# Changing a minibinder against a DUF3221 protein

The target was a DUF3221 domain-containing protein from Bacillaceae.

Target sequence: MVDFNNIGQIKITNAYTKKEAAQKEKEREKQEEEKKKQSAKEIRFAELNKNPDKHSREFVKYQGEIVQIMENDDSTDNRLAVTKTSYGYDFNDIVYITYDETTPFVDEDKITVYGTIQGSYTYESTADYQTHYLILEAEVIE

Starting binder: QRRSRLFLNDAEQFEELFSLLRRLFRGFRRNGRKDTEEFERRARGLFRRAARQMSEEERRVLERLEELFLELFYAFISQ

Structure prediction before any mutation:
């Protein structure tokens, strides 16, 4: 025996259950993101710069002021000053940030970045000085 | 291509240097013009950072600019 009233309640119940499952999954994803953010290490620039390879693949958090941000079609590159001083950020302490999305941020904005240290890229200048860039692959920029 | 965006050409290096010096000086003024030794240390660091990616001729220019910048800074704060 088919109950037409129950058929309508089943469809409404299925819509609520699907909506509730989607909401619960979204809440779980937020909780997992927050747990990962809380696990991020905070490594002083001087320590990272002294031995970048030691910290390769570590998940880290940096707060800083954008020195320069450049957007390509689907990606963003960002030079971030990450050492606070009494009157701003130390523009000598730059971490290069790669990000596979666009952002709404512009130069001079203050942001927080969570990501994985990729190590360094070494560049030899024309005067035989070695220069390296500390590279962070960002997962979250806020 | 990411490597080319890591490296600024000569004009971009000078432009970045002056932009950062202006931002540093702005911060110094907003902090009540305190900690002049820290300001000099940070400014010299910016000149050194820029010089690492420049030719020998351009580094000589930067050395002259660094000397002039600091002379003007100390003249400014001693008024």
């Amino acid at each position: 025996m088919v109950d037409f009233n129950n058929i309508g309640q089943i469809k409404i119940t299925n819509a609520y259950t699907k909506k509730e499952a989607a909401q619960k999954e979204k809440e779980r994803e937020k909780q997992e993101e927050e747990k990962k953010k809380q696990s991020a290490k905070e490594i002083r620039f001087a320590e990272l710069n002294k031995n970048p390879d030691k910290h390769s693949r570590e998940f880290v958090k940096y707060q800083g002021e954008i020195v320069q941000i450049m957007e390509n079609d689907d990606s963003t590159d960002n030079r971030l000053a990450v050492t606070k001083t009494s009157y701003g950020y130390d523009f000598n302490d730059i971490v290069y940030i790669t990000y596979d999305e666009t952002t709404p941020f512009v130069d001079e904005d203050k942001i927080t970045v969570y990501g994985t240290i990729q190590g360094s890229y070494t560049y030899e200048s024309t005067a035989d000085y070695q220069t390296h860039y500390l590279i962070l692959e960002a997962e979250v920029i806020e | 291509q990411r490597r080319s965006r890591l490296f600024l050409n000569d004009a971009e290096q000078f432009e970045e240097l002056f932009s950062l010096l202006r931002r540093l000086f702005r911060g110094f003024r907003r902090n009540g013009r305190k900690d002049t030794e820290e300001f000099e240390r940070r400014a010299r660091g910016l000149f050194r950072r820029a010089a690492r990616q420049m030719s020998e001729e351009e580094r000589r220019v930067l050395e002259r600019l660094e000397e002039l910048f600091l002379e003007l800074f100390y003249a400014f704060i001693s008024q």

The structures and binding effects described here, however plausible, were computed and not measured.

## Design 1: L6F

The L6F change was predicted to be about neutral for affinity, so the starting binder remained the current lead. In the binder's N-terminal loop, L6 had rested against target Y96 and Y121, with backbone hydrogen bonds to R79 and Y133. Phenylalanine spread across target D77, R79, Y96, T98 and Y133, but those bonds disappeared and binder F7 left target Y121 and Y133. Gains and losses probably cancelled.

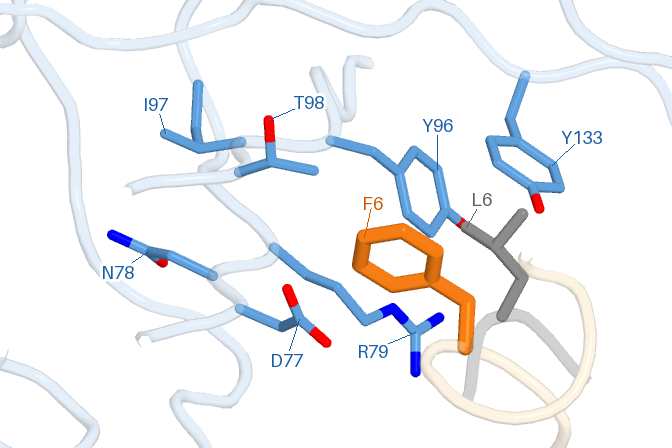
L6F, with the old side chain in gray, the new one in orange, and target residues including D77, Y96 and T98 in blue. The close-ups each come from a single predicted structure, whose polar contacts are dashed; the description keeps to bonds found in a majority of the models.

## Design 2: L6M and R23K

Under L6M and R23K, predicted binding was far worse, and the binder could not be placed reliably. R23, on binder helix 1, had formed a salt bridge with target E65 and hydrogen bonds to the backbone of I66 and V67. Lysine keeps the charge but lacks arginine's spread of donors. That may have mattered, though the methionine in the loop could also have been responsible.

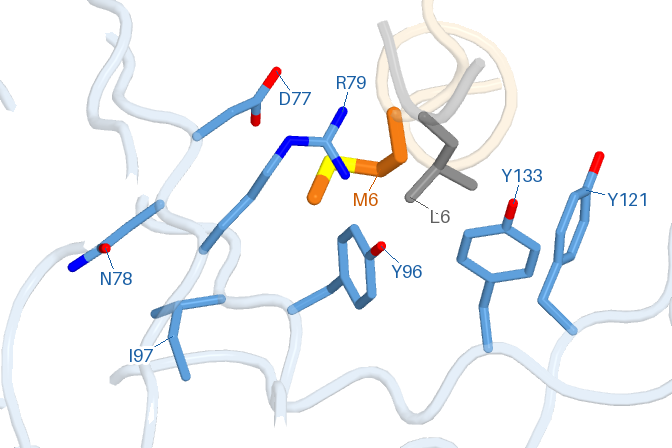
L6M with target R79, Y96, Y121 and Y133.

## Design 3: R2Y

The binder's loop was modified through R2Y, and its modelled affinity fell steeply. R2 had paired with target D77 and leaned on T98; with tyrosine, no dependable binding arrangement emerged. Either the lost charge or the added ring might have unsettled the loop.

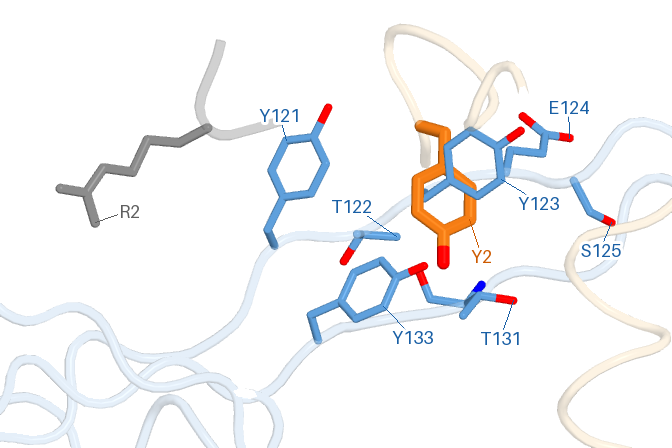
R2Y, superimposed on the earlier design's position, with target Y121, Y123 and Y133.

## Design 4: R2K and R52H

After R2K and R52H, computed affinity held, and the current lead stayed. Binder K2 found no lasting partner, suggesting that the salt bridge to target D77 was dispensable and that its loss alone had not sunk R2Y. On binder helix 2, R52 had only grazed target S125 and T131, whereas histidine lay against Y129.

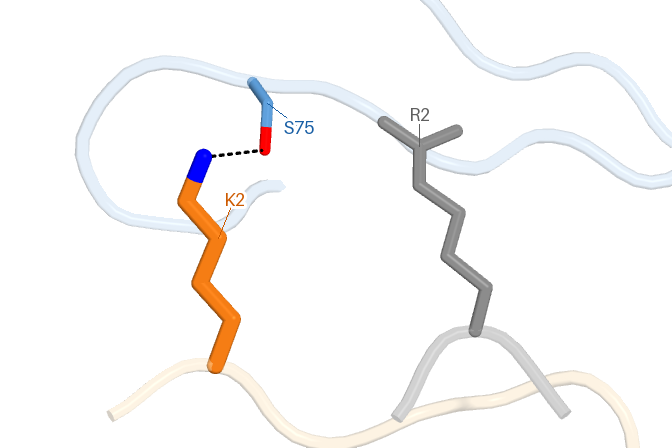
R2K near target S75, with the old binder superimposed on the new position.

## Design 5: E38M

With E38M, predicted binding came out about equal to the current lead's, and the change was not kept. Both glutamate and methionine reached from binder helix 2 to target Y87, so this contact seemed to need no charge.

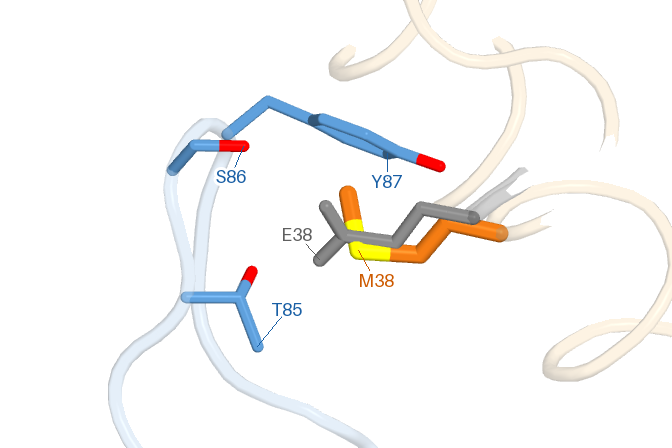
E38M beside target T85, S86 and Y87.

## Design 6: R52A

R52A was classed as affinity-enhancing in the prediction, and this design became the current lead. Alanine sat against target Y129, where the long arginine had made only glancing contacts nearby, and binder R5 gained a hydrogen bond to target N72. Histidine had also reached Y129, without a net gain alongside R2K, so the benefit plausibly came from small size letting helix 2 settle against the ring.

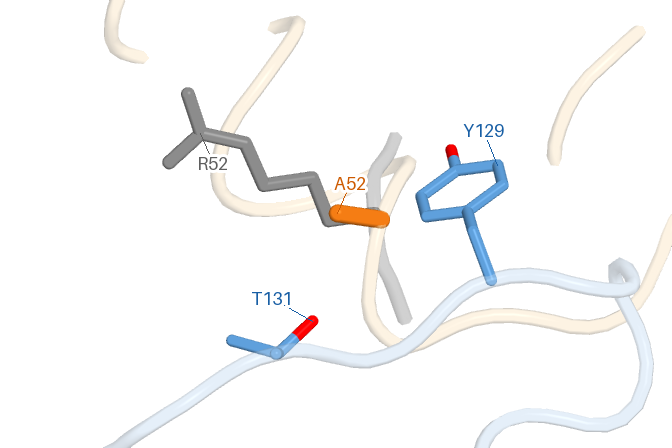
R52A with target Y129 and T131.

## Design 7: R5E and G45H

Under R5E and G45H, modelled binding was much worse. In the binder's loop, R5 had lain against target D77 and hydrogen-bonded to N72; glutamate lost that bond and put a negative charge beside the aspartate. Binder position 45, on helix 2, merely brushed target N92 before and after. Repulsion seemed the likelier cause, though the two changes were not separated.

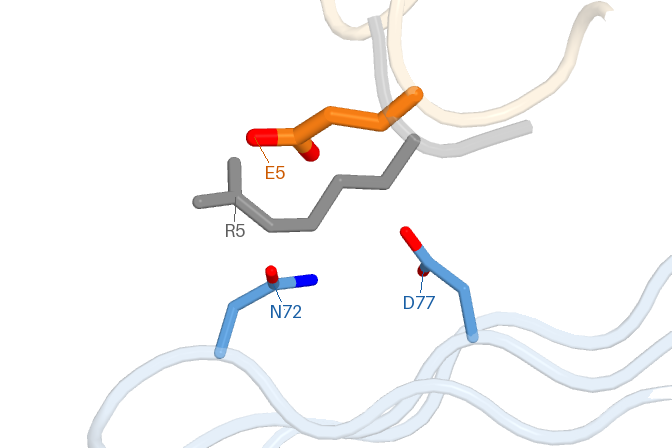
R5E with target N72 and D77.

## Design 8: E16L and Q53E

The binder next received E16L and Q53E, and its predicted affinity rose, making this the current lead. On helix 1, position 16 traded contact with target V67 for Q68. On helix 2, Q53 had hydrogen-bonded to target Y133, and glutamate bonded to both Y123 and Y133. A carboxylate is a good acceptor for tyrosine hydroxyls, but the gain belonged to the pair of changes.

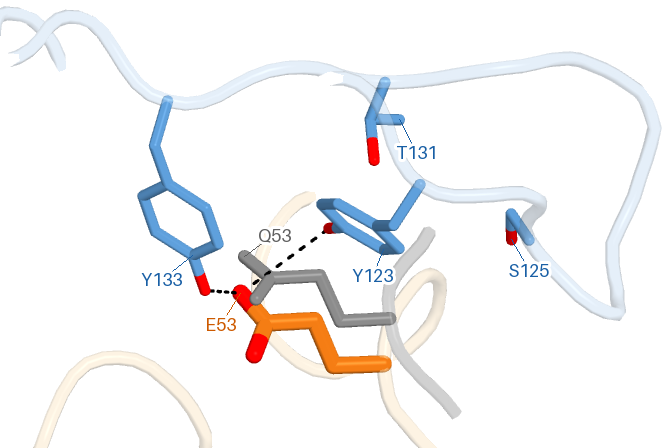
Q53E with target Y123, S125, T131 and Y133.

## Design 9: L8I and R23Q

As a result of L8I and R23Q, computed affinity dropped sharply. Binder Q23 still touched target F91 and E108, but lacked arginine's salt bridge to E65 and its bonds to the I66 and V67 backbone. In the binder's loop, isoleucine scarcely reached target R79, on which L8 had rested. The lost polar network looked the greater cost, though both could have contributed.

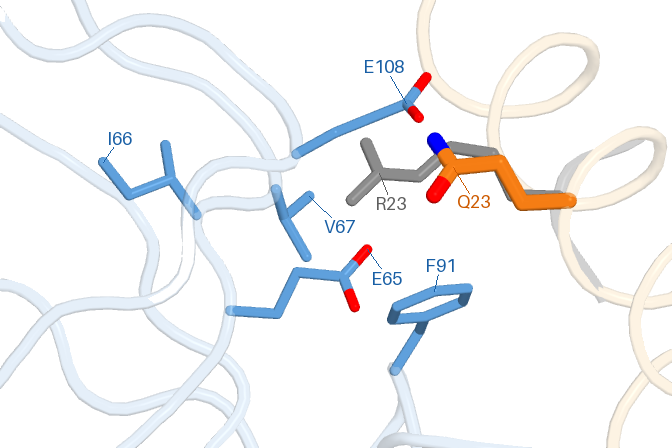
R23Q with target E65, I66, V67, F91 and E108.

## Design 10: K34F

With K34F, predicted binding came out far weaker than the current lead's. K34, in the loop between binder helices 1 and 2, had only skimmed target Y87, and phenylalanine held no stable contact. The binder shifted, and its L6 and F7 lost contacts with target Y121, Y123 and Y133. The local contacts did not explain so large an effect.

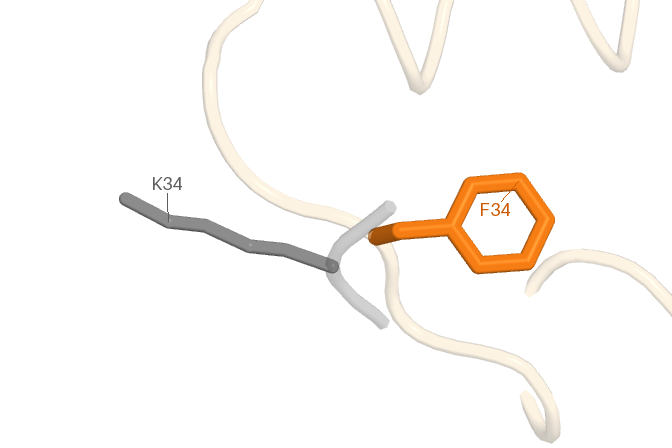
K34F, with the old binder superimposed on the new position and no target residue near enough to draw.

## Design 11: R5K and R23I

The R5K and R23I pair was predicted to be strongly affinity-reducing. Binder K5 stayed against target M70 but lost the backbone hydrogen bonds to R79 and Y96. Binder I23 kept only target F91, since a hydrocarbon side chain cannot replace arginine's polar bonds. The binder also moved on the target, consistent with losing an anchor at either position.

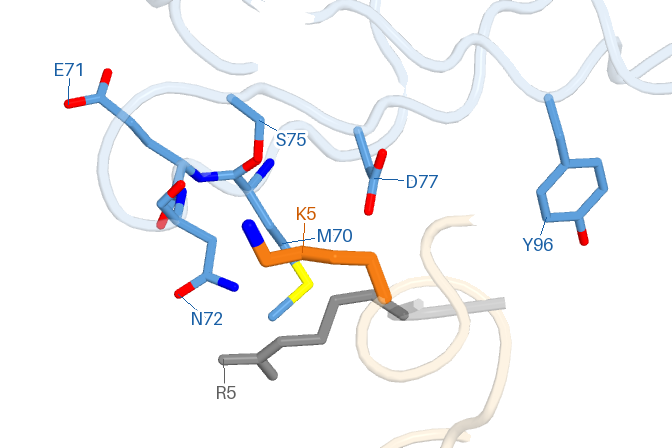
R5K with target M70, N72, D77 and Y96.

## Design 12: Q1L and F7M

Under Q1L and F7M, modelled binding was essentially unaffected, and neither was kept. The binder's first residue went from having no settled contact to grazing target Q118 and I135. Binder F7 had lain among target Y121, Y123 and Y133, while methionine retained only Y123. A new salt bridge from binder R5 to target D77 may have compensated.

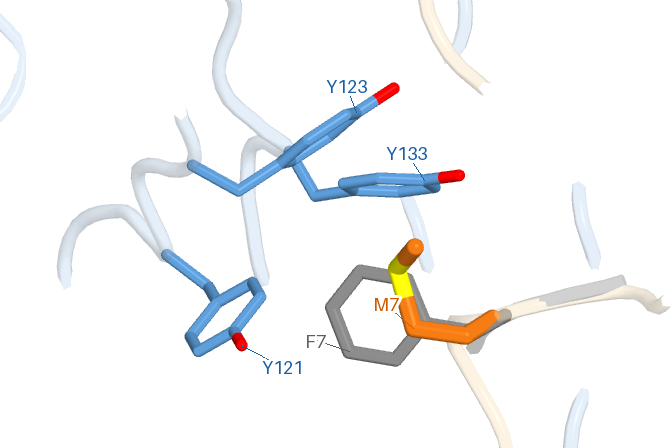
F7M with target Y121, Y123 and Y133.

## Design 13: L6F and R42Q

Through L6F and R42Q, the binder's predicted affinity rose, and this design became the current lead. F6 covered target D77, Y96 and T98 while keeping a backbone hydrogen bond to R79, and binder R5 gained a salt bridge to target D77. On helix 2, Q42 gave up arginine's salt bridge to target D90 and bonds to T85 and Y89, yet stayed against D90 and kept the backbone bond to N92.

L6F alone had been neutral in the starting binder, so the gain might have come from R42Q, from the combination, or from a ring better suited to the altered binder.

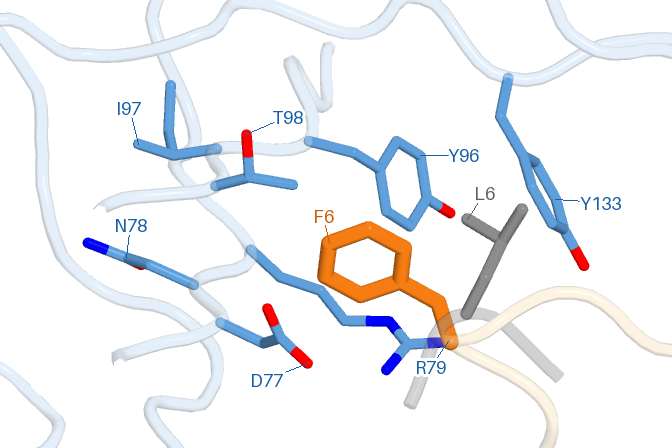
L6F with target D77, R79, Y96 and T98.

## Design 14: E53T

Following E53T, computed affinity held steady, and the current lead kept its glutamate. Threonine lost the hydrogen bond to target Y133 and only just reached S125. Meanwhile binder R49 met target I94, and binder A52 gained a backbone bond to target S125, perhaps offsetting the loss.

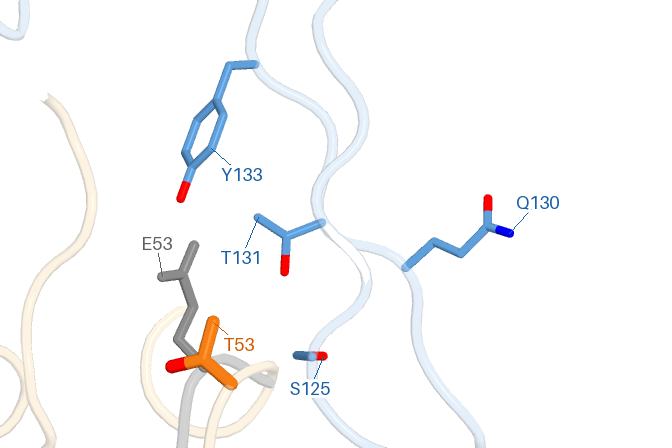
E53T with target S125, T131 and Y133.

## Design 15: N31K and R59G

With N31K and R59G, predicted binding roughly matched the current lead's, and neither was carried forward. On binder helix 1, lysine lay against target S86 and Y87 just as asparagine had. On helix 3, glycine removed R59's contact with target Y129, which therefore appeared to contribute little.

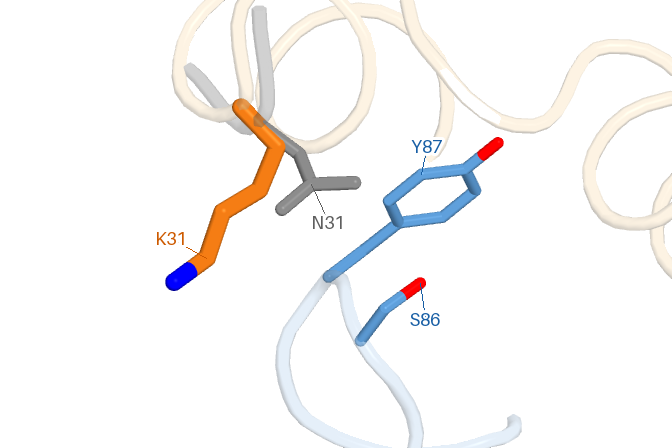
N31K beside target S86 and Y87.

## Design 16: L8I and Q42N

L8I with Q42N was computed to be affinity-reducing. Binder I8 again largely withdrew from target R79, possibly because of its earlier branching. The shorter N42 left target D90 and hydrogen-bonded to Y87, while binder F28, K34 and D35 lost their contacts with that tyrosine. Either disturbance could have accounted for the decline.

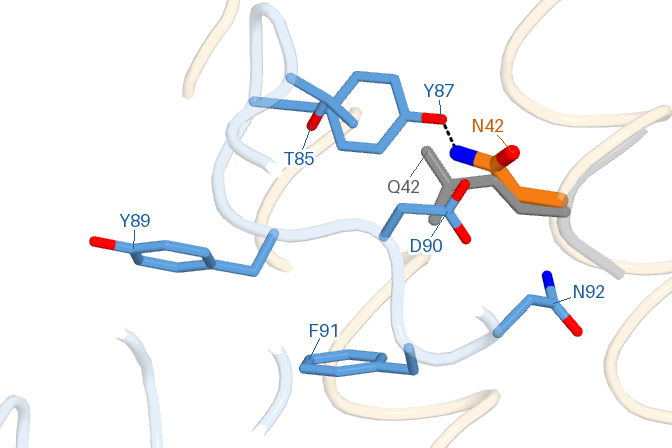
Q42N with target Y87, D90 and N92.

## Design 17: L8R and R23L

Under L8R and R23L, expected binding was far worse. Binder R8 found no steady partner, perhaps repelled by target R79, and L23 lost arginine's polar network, barely reaching target Y87 and F91. The binder slid into a different position, with its L20 pulled off target V67 and F91. As with every replacement of R23, a second change shared the possible blame.

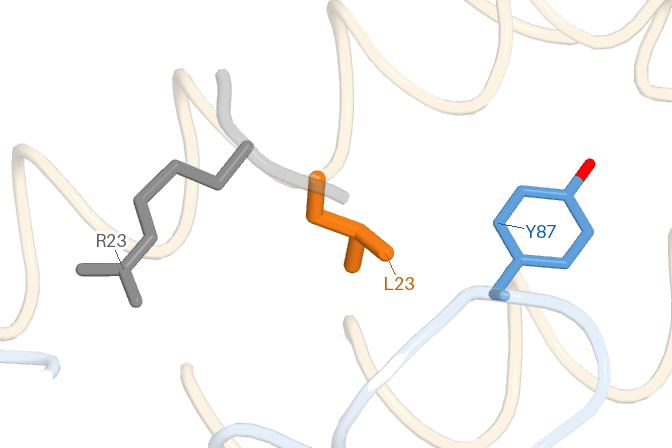
R23L near target Y87, with the old binder superimposed on the new position.

## The resulting binder and what the target wants

Design 13 was the best overall, carrying L6F, E16L, R42Q, R52A and Q53E. Its interface was modelled with confidence, and its predicted binding was far better than the starting binder's.

Final sequence: QRRSRFFLNDAEQFELLFSLLRRLFRGFRRNGRKDTEEFERQARGLFRRAAAEMSEEERRVLERLEELFLELFYAFISQ

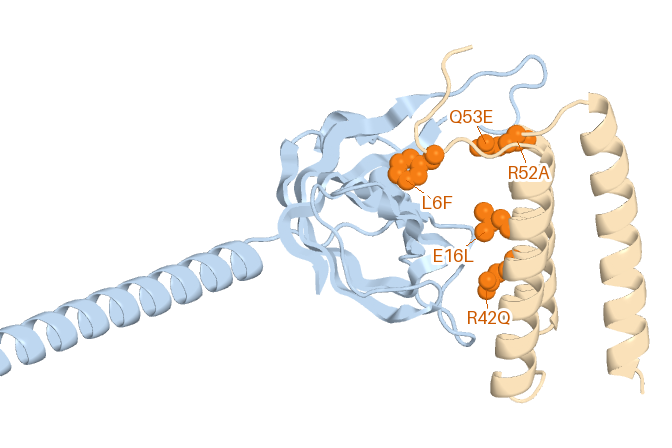
The final complex, with the target in pale blue, the binder in pale orange and the side chains that differ from the start as orange spheres.

The predictions most consistently favored arginine at binder position 23, bridging to target E65 and bonding to the backbone of I66 and V67. Around it, the final binder set hydrophobic L20 and L46 against target F91, and L24, F28 and F39 against target Y87. In the N-terminal loop, the favored combination was arginine at 5 beside target D77, phenylalanine at 6 over target Y96 and T98, and leucine at 8 on target R79.

On helix 2, the predictions favored a small alanine at 52 against target Y129, the only gain traced to a single change. Glutamine at 42 and glutamate at 53 each arrived in a successful pair, though threonine served about as well at 53. Binder positions 1, 7, 31, 38 and 59 tolerated the changes tried.

The predictions argued against aromatic replacements at binder positions 2 and 34. On the evidence of paired changes, they also argued against replacing R23 or L8, shortening Q42, or placing an acid at position 5 next to target D77.